Nanobody mutations at the interface with a Gilvimarinus YchJ protein

The target is a YchJ family metal-binding protein from Gilvimarinus. Its site spans a helix, neighbouring loops and several strands, and mixes aromatic with charged side chains. All structures and binding effects described here come from computation rather than measurement.

Target sequence: MPLTAPINCPCGSGNATADCCGPLIFEGQSAPTAERLMRSRYTAHVVQAIDYLWQTWSVSSRNRTSKEAIDDWARSCHWLGLDILACEGGGADDDTGTVTFSARYQLGQQTHHHLEKSLFRRESGHWRYIDHCG

Starting nanobody (VHH) sequence: QVQLVESGGGLVQPGGSLRLSCVDSRSPIILYETNWYRQAPGKERELVAALGVSGRTKYADSVKGRFTISRDNAKNTVYLQMRDLKPEDTAVYYCNLLSGQRSGYNPWGQGTQVTVSS

Numbering is sequential along each chain and follows no antibody scheme. Initially, the binder's CDR1 lies against target Tyr105 and Leu107, CDR2 meets the helix at Asp72, and CDR3 reaches across the loops and strands. Each mutant is compared with its parent, the best design so far.

(1) For E33W, the predicted consequence is improved binding. Binder Glu33 in CDR1 only grazes target Ala69, whereas tryptophan rests against Glu68, Ala69 and Asp72 of the target helix. The gain probably comes from covering this acidic surface with a broad ring while removing a like charge. Binder Lys58 also gains a salt bridge to target Glu68. The mutation is carried forward.

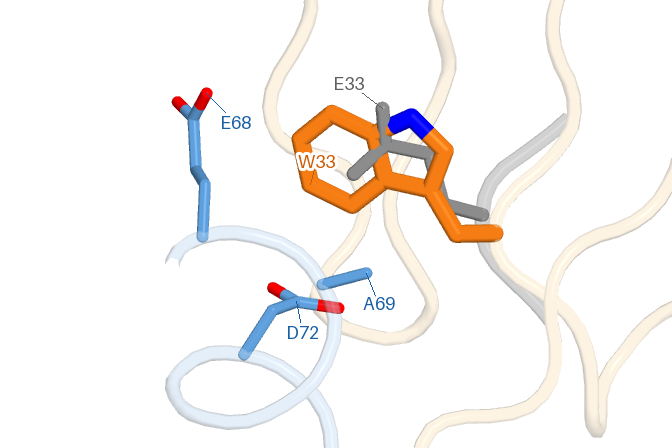
E33W beside target Glu68, Ala69 and Asp72, with the old side chain gray, the new one orange and target residues blue. The close-ups each come from a single predicted structure, whose polar contacts are dashed; some don't hold up in repeat predictions, and the text doesn't count them.

(2) In mutant S103P, modelled binding is preserved. Binder Ser103 in CDR3 hydrogen-bonds to target Trp57 and the Ile130 backbone. Proline gives up these bonds but lies against target Trp57 and Tyr129, suggesting an even trade of polar for nonpolar contact. The parent is retained.

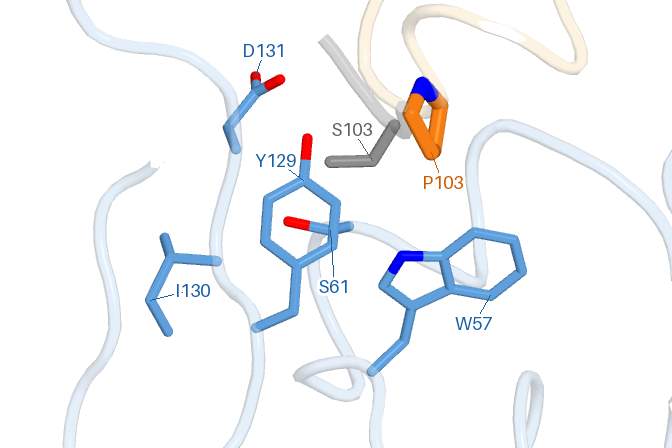
S103P with target Trp57, Ser61, Tyr129, Ile130 and Asp131.

(3) Binding after V53K is predicted to deteriorate sharply. Binder Val53 in CDR2 sits against target Trp73, Ser76 and Leu107, with its backbone bonded to Asp72. A long, charged side chain may suit this largely nonpolar patch poorly, but the mutant cannot be placed reliably, so its contacts are unknown. Valine stays.

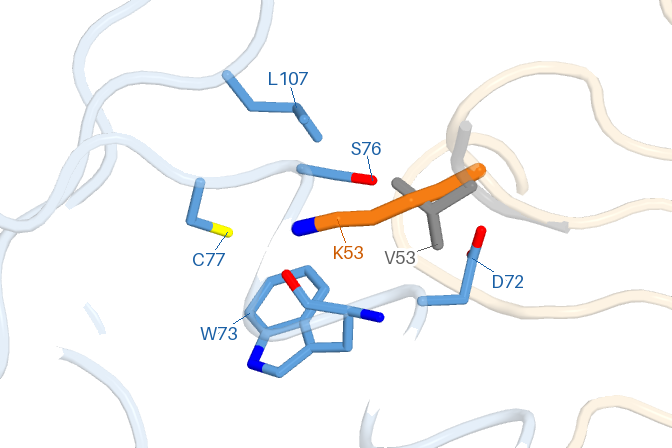
V53K overlaid on the parent's pose, with target Asp72, Trp73, Ser76 and Leu107.

(4) Swapped into the parent, S103Y leaves computed binding about the same. Like proline, tyrosine trades the serine's hydrogen bonds for packing with target Trp57 and Tyr129. Binder Arg102 loses its salt bridge to target Glu116, while binder Arg56 gains one to target Glu68, possibly in compensation. The mutation is not kept.

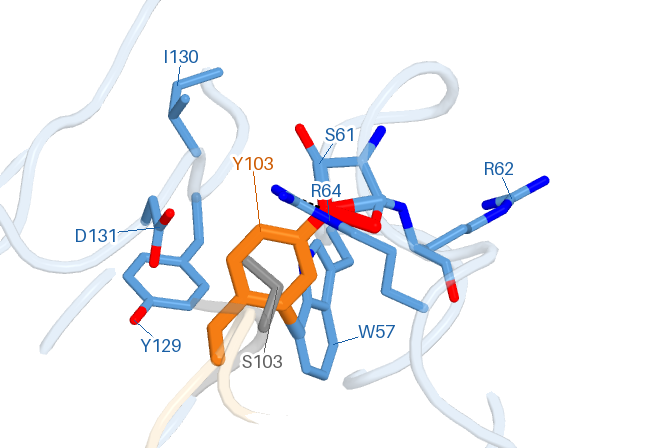
S103Y with target Trp57, Ser61, Arg64, Tyr129 and Ile130.

(5) Incorporating L31Y is not expected to alter affinity appreciably. Binder Leu31 in CDR1 touches target Trp73; tyrosine keeps that contact, reaches Leu107 and hydrogen-bonds to His112. Losses in CDR3, including the bond from binder Gly104 to target Asp131, may offset these additions. The parent stands.

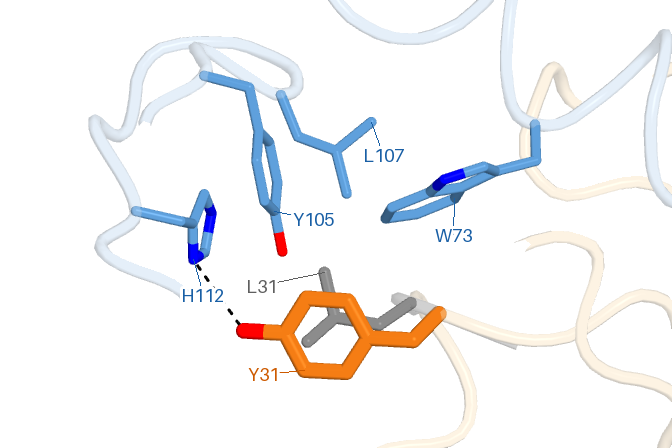
L31Y with target Trp73, Tyr105, Leu107 and His112.

(6) Predicted binding strength for S54R is lower than for the parent. Binder Ser54 in CDR2 hydrogen-bonds to target Asp72 through its hydroxyl, and to Asp72 and Ser76 through its backbone. Arginine instead lies against target Arg75 and Ser76, and the salt bridge from binder Arg56 to target Asp72 disappears. The small serine appears to fit this polar network better and is retained.

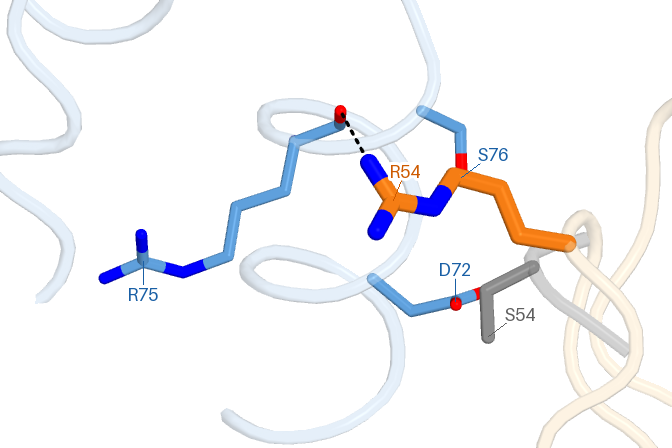
S54R with target Asp72, Arg75 and Ser76.

(7) For V53K/R102Q, the computed consequence is much weaker binding. In the parent, binder Arg102 pairs with target Glu116 and contacts His114, Tyr129 and His132. Glutamine lacks the charge for that pairing, but no dependable pose emerges for the mutant. Since V53K alone has a similar effect, the cost of R102Q is unknown. Neither is adopted.

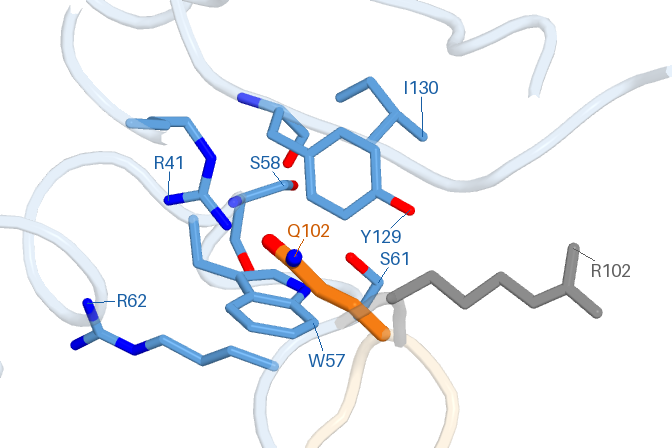
R102Q overlaid on the parent's pose, with target Trp57, Ser61, Tyr129 and Ile130.

(8) In mutant G100F, predicted binding is greatly diminished. Binder Gly100 in CDR3 lightly brushes target His45, Trp57, Ala69, Ile70 and Trp73. With phenylalanine, the complex cannot be modelled with confidence. The ring may have too little room, or the loop may need glycine's backbone freedom. Glycine stays.

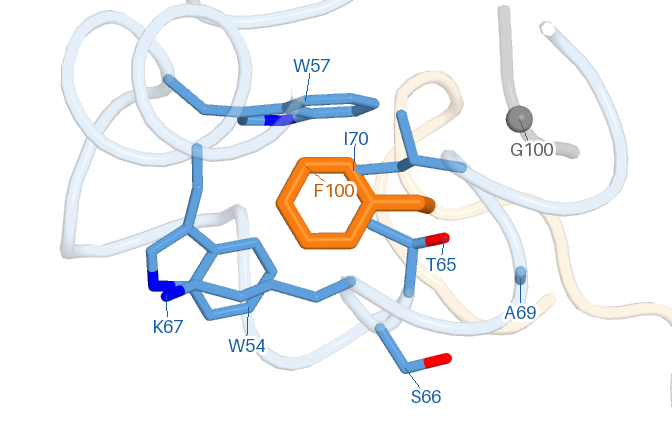
G100F overlaid on the parent's pose, with target Trp57, Thr65, Ala69 and Ile70.

(9) Modelled binding after L31V remains comparable. The smaller valine still reaches target Trp73, as leucine does. Together with L31Y, this suggests that binder position 31 tolerates hydrophobic side chains of varied size. The parent is unchanged.

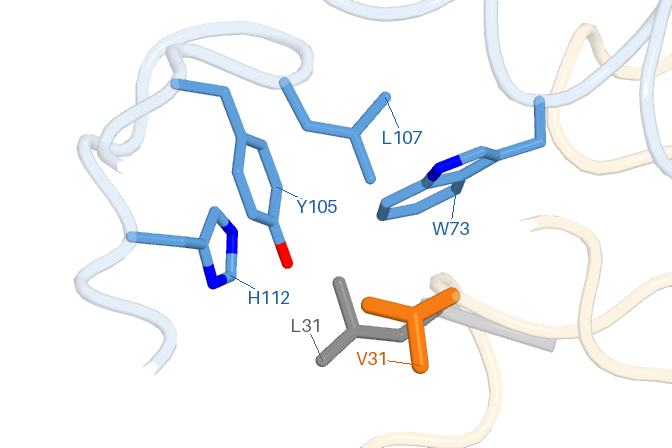
L31V with target Trp73, Tyr105, Leu107 and His112.

(10) Introduced into the parent, S103P/G104S boosts predicted binding. Binder Pro103 forgoes the serine's hydrogen bonds and nestles among target Trp57, Ser61, Arg64, Tyr129 and Asp131. Binder residue 104 exchanges a backbone hydrogen bond to target Asp131 for one to the Arg64 backbone. Because S103P alone is neutral, Ser104 may help seat the proline, although G104S is untested by itself. Both mutations are carried forward.

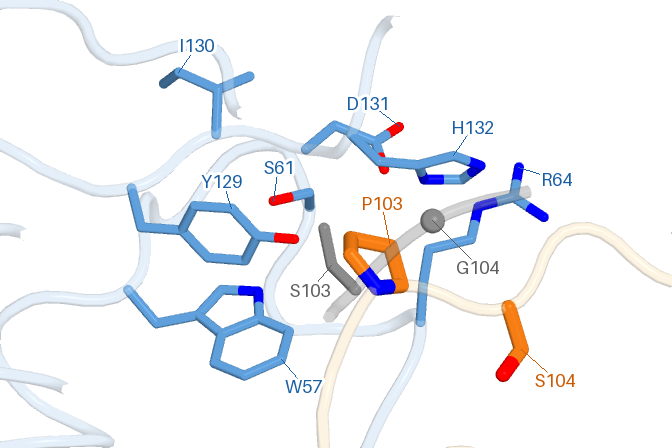
S103P/G104S with target Trp57, Ser61, Arg64, Tyr129 and Asp131.

(11) Incorporating Q101R is expected to raise affinity. Binder Gln101 in CDR3 touches target Trp73 and hydrogen-bonds to His114. Arginine lies against both rings and hydrogen-bonds to target Tyr105. Its long side chain and flat, cationic tip plausibly suit this aromatic cluster. This mutant becomes the parent.

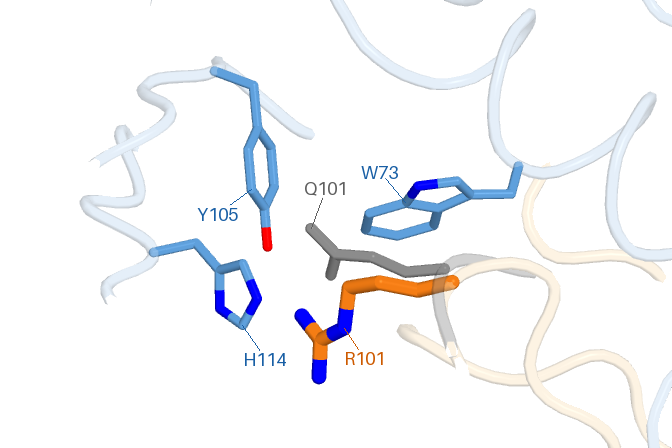
Q101R with target Trp73, Tyr105 and His114.

(12) Computed binding strength for I30S/G52P seems level with the parent. Before and after mutation, binder residue 30 only skims target Leu107, and binder residue 52 only skims target Asp72. Such marginal contact is consistent with the lack of effect. Neither mutation is kept.

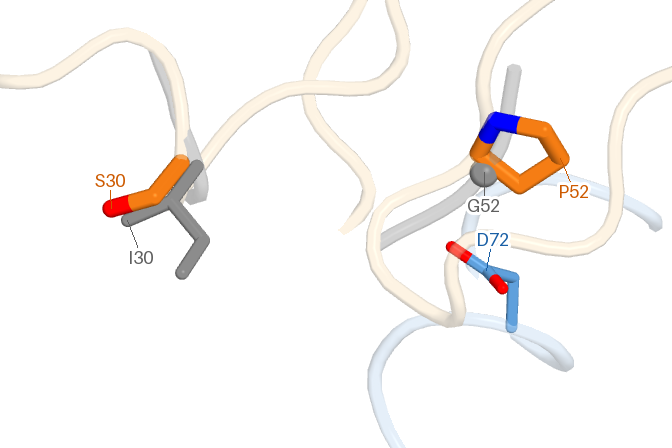
I30S/G52P with target Asp72.

(13) For W33Y/S99I, the predicted consequence is far poorer binding. Binder Tyr33 meets the same helix residues as tryptophan, and binder Ile99 keeps the serine's backbone bond to target Thr65, so these contacts do not explain the drop. Elsewhere, binder Ser54 loses its bonds to target Asp72 while gaining one to Ser76, and binder Lys58 loses its salt bridge to target Glu68. The hold on the helix may be disturbed, but neither mutation can be singled out. The parent stands.

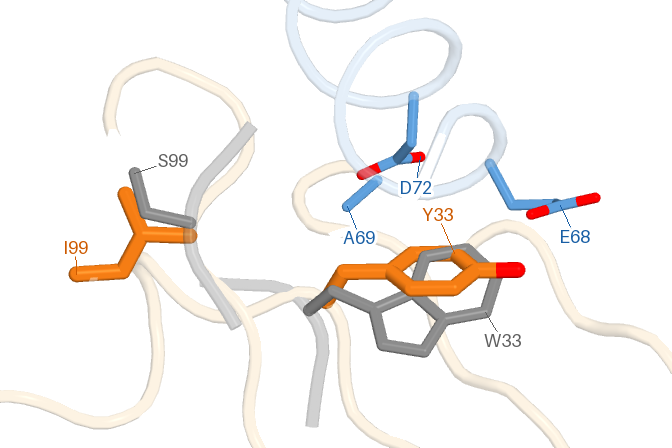
W33Y/S99I with target Glu68, Ala69 and Asp72.

(14) In mutant G100N, modelled binding is severely diminished. Where glycine makes only light contact, asparagine hydrogen-bonds to target His45 and presses against Trp73. Despite some new bonds further along CDR3, binder Ser99, Arg102 and Pro103 lose interactions with target Thr65, Glu116 and Arg64, respectively. As with phenylalanine, a side chain here probably disrupts the fit of the loop. Glycine is retained.

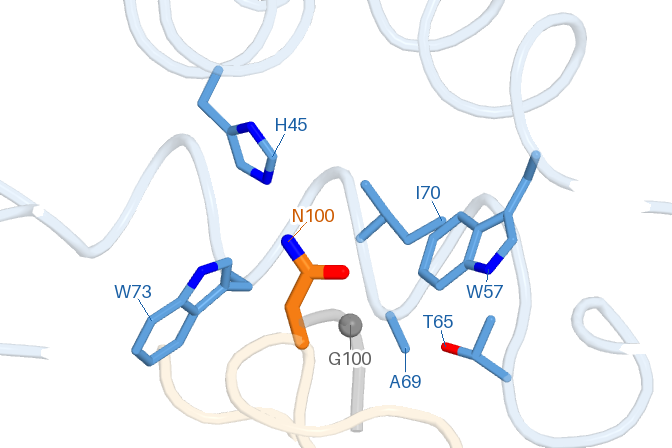
G100N with target His45, Trp57, Thr65 and Trp73.

(15) Binding after W33H/S104Y is predicted to deteriorate. The smaller His33 keeps contact with target Glu68 and Ala69 but not Asp72, while binder Tyr104 preserves the backbone bond to target Arg64. Binder Arg101 and Arg102 lose their polar links to target Tyr105 and Glu116. Reduced coverage of the helix may contribute, though the two mutations are not tested separately. Both are set aside.

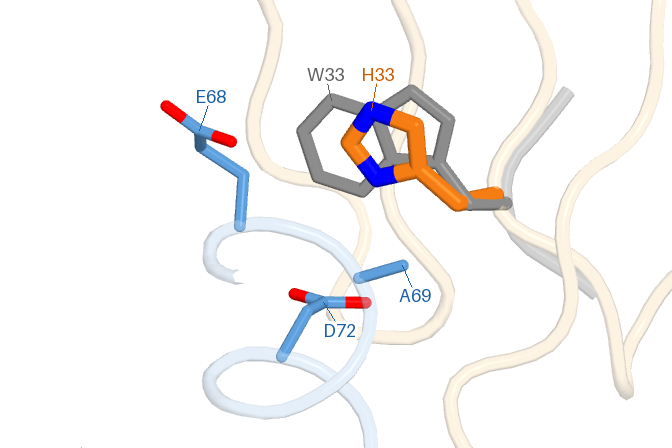
W33H with target Glu68, Ala69 and Asp72.

(16) Placed alone in the parent, I30S has little effect on computed binding. Isoleucine's faint contact with target Leu107 gives way to no consistent contact, suggesting a peripheral position. The hydrogen bond from binder Arg101 to target Tyr105 also disappears, so it may not be essential to the arginine's benefit. The parent is kept.

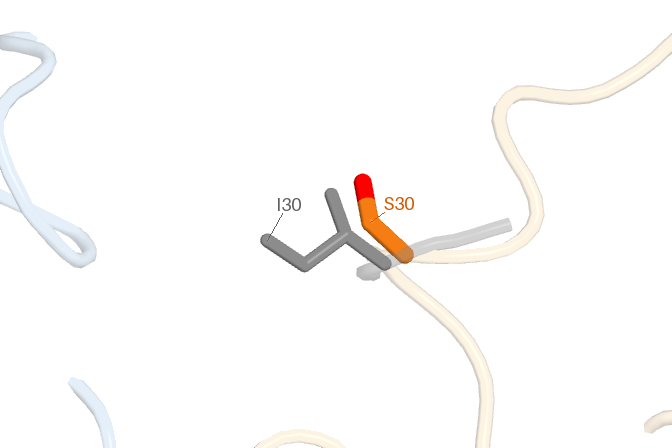
I30S, with no target residue near enough to be drawn.

(17) Incorporating G100W/P103E is expected to reduce affinity greatly. Binder Trp100 lies against target Trp73 and His114, while binder Arg101 loses its hold on Trp73 and binder Arg102 loses its salt bridge. Binder Glu103 replaces the proline's close packing with glancing contacts to target Arg64, Asp131 and His132. The result matches the other Gly100 replacements, although a carboxylate near target Asp131 may add a cost of its own. Neither mutation is adopted.

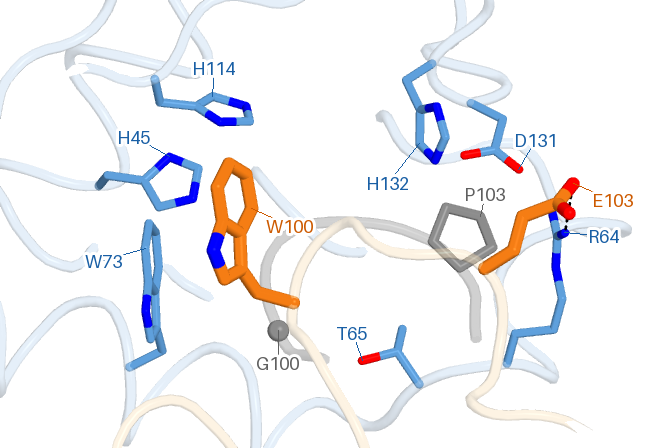
G100W/P103E with target Arg64, Trp73, His114, Asp131 and His132.

The best design overall is mutant 11, which carries E33W/Q101R/S103P/G104S. It is predicted to bind far better than the starting nanobody, and its interface is modelled with confidence.

Final sequence: QVQLVESGGGLVQPGGSLRLSCVDSRSPIILYWTNWYRQAPGKERELVAALGVSGRTKYADSVKGRFTISRDNAKNTVYLQMRDLKPEDTAVYYCNLLSGRRPSYNPWGQGTQVTVSS

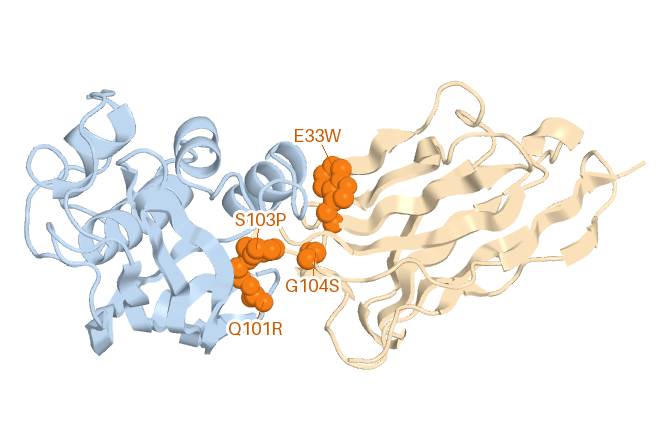
The final complex, with the target pale blue, the binder pale orange and side chains that differ from the start shown as orange spheres.

Along the target helix, the predictions favor a broad aromatic at binder position 33, with tryptophan covering target Glu68, Ala69 and Asp72 and binder Lys58 pairing with Glu68. In CDR2 they favor a compact, nonpolar Val53 and a small Ser54 that hydrogen-bonds to target Asp72. In CDR3 they favor glycine at 100, arginine at 101 against target Trp73 and His114, and Pro103 together with Ser104 near target Trp57 and Arg64. Binder Ser99, Arg102 and Tyr105 add polar links to target Thr65, Glu116 and Asp131, respectively.

Binder positions 30, 31 and 52 tolerate the replacements tried, without gain. The predictions disfavor replacing Gly100, placing long cationic side chains at 53 or 54, and the pairs W33Y/S99I and W33H/S104Y. A new contact at the mutated position is not enough by itself, so each mutation should also be judged by what it displaces elsewhere in the interface.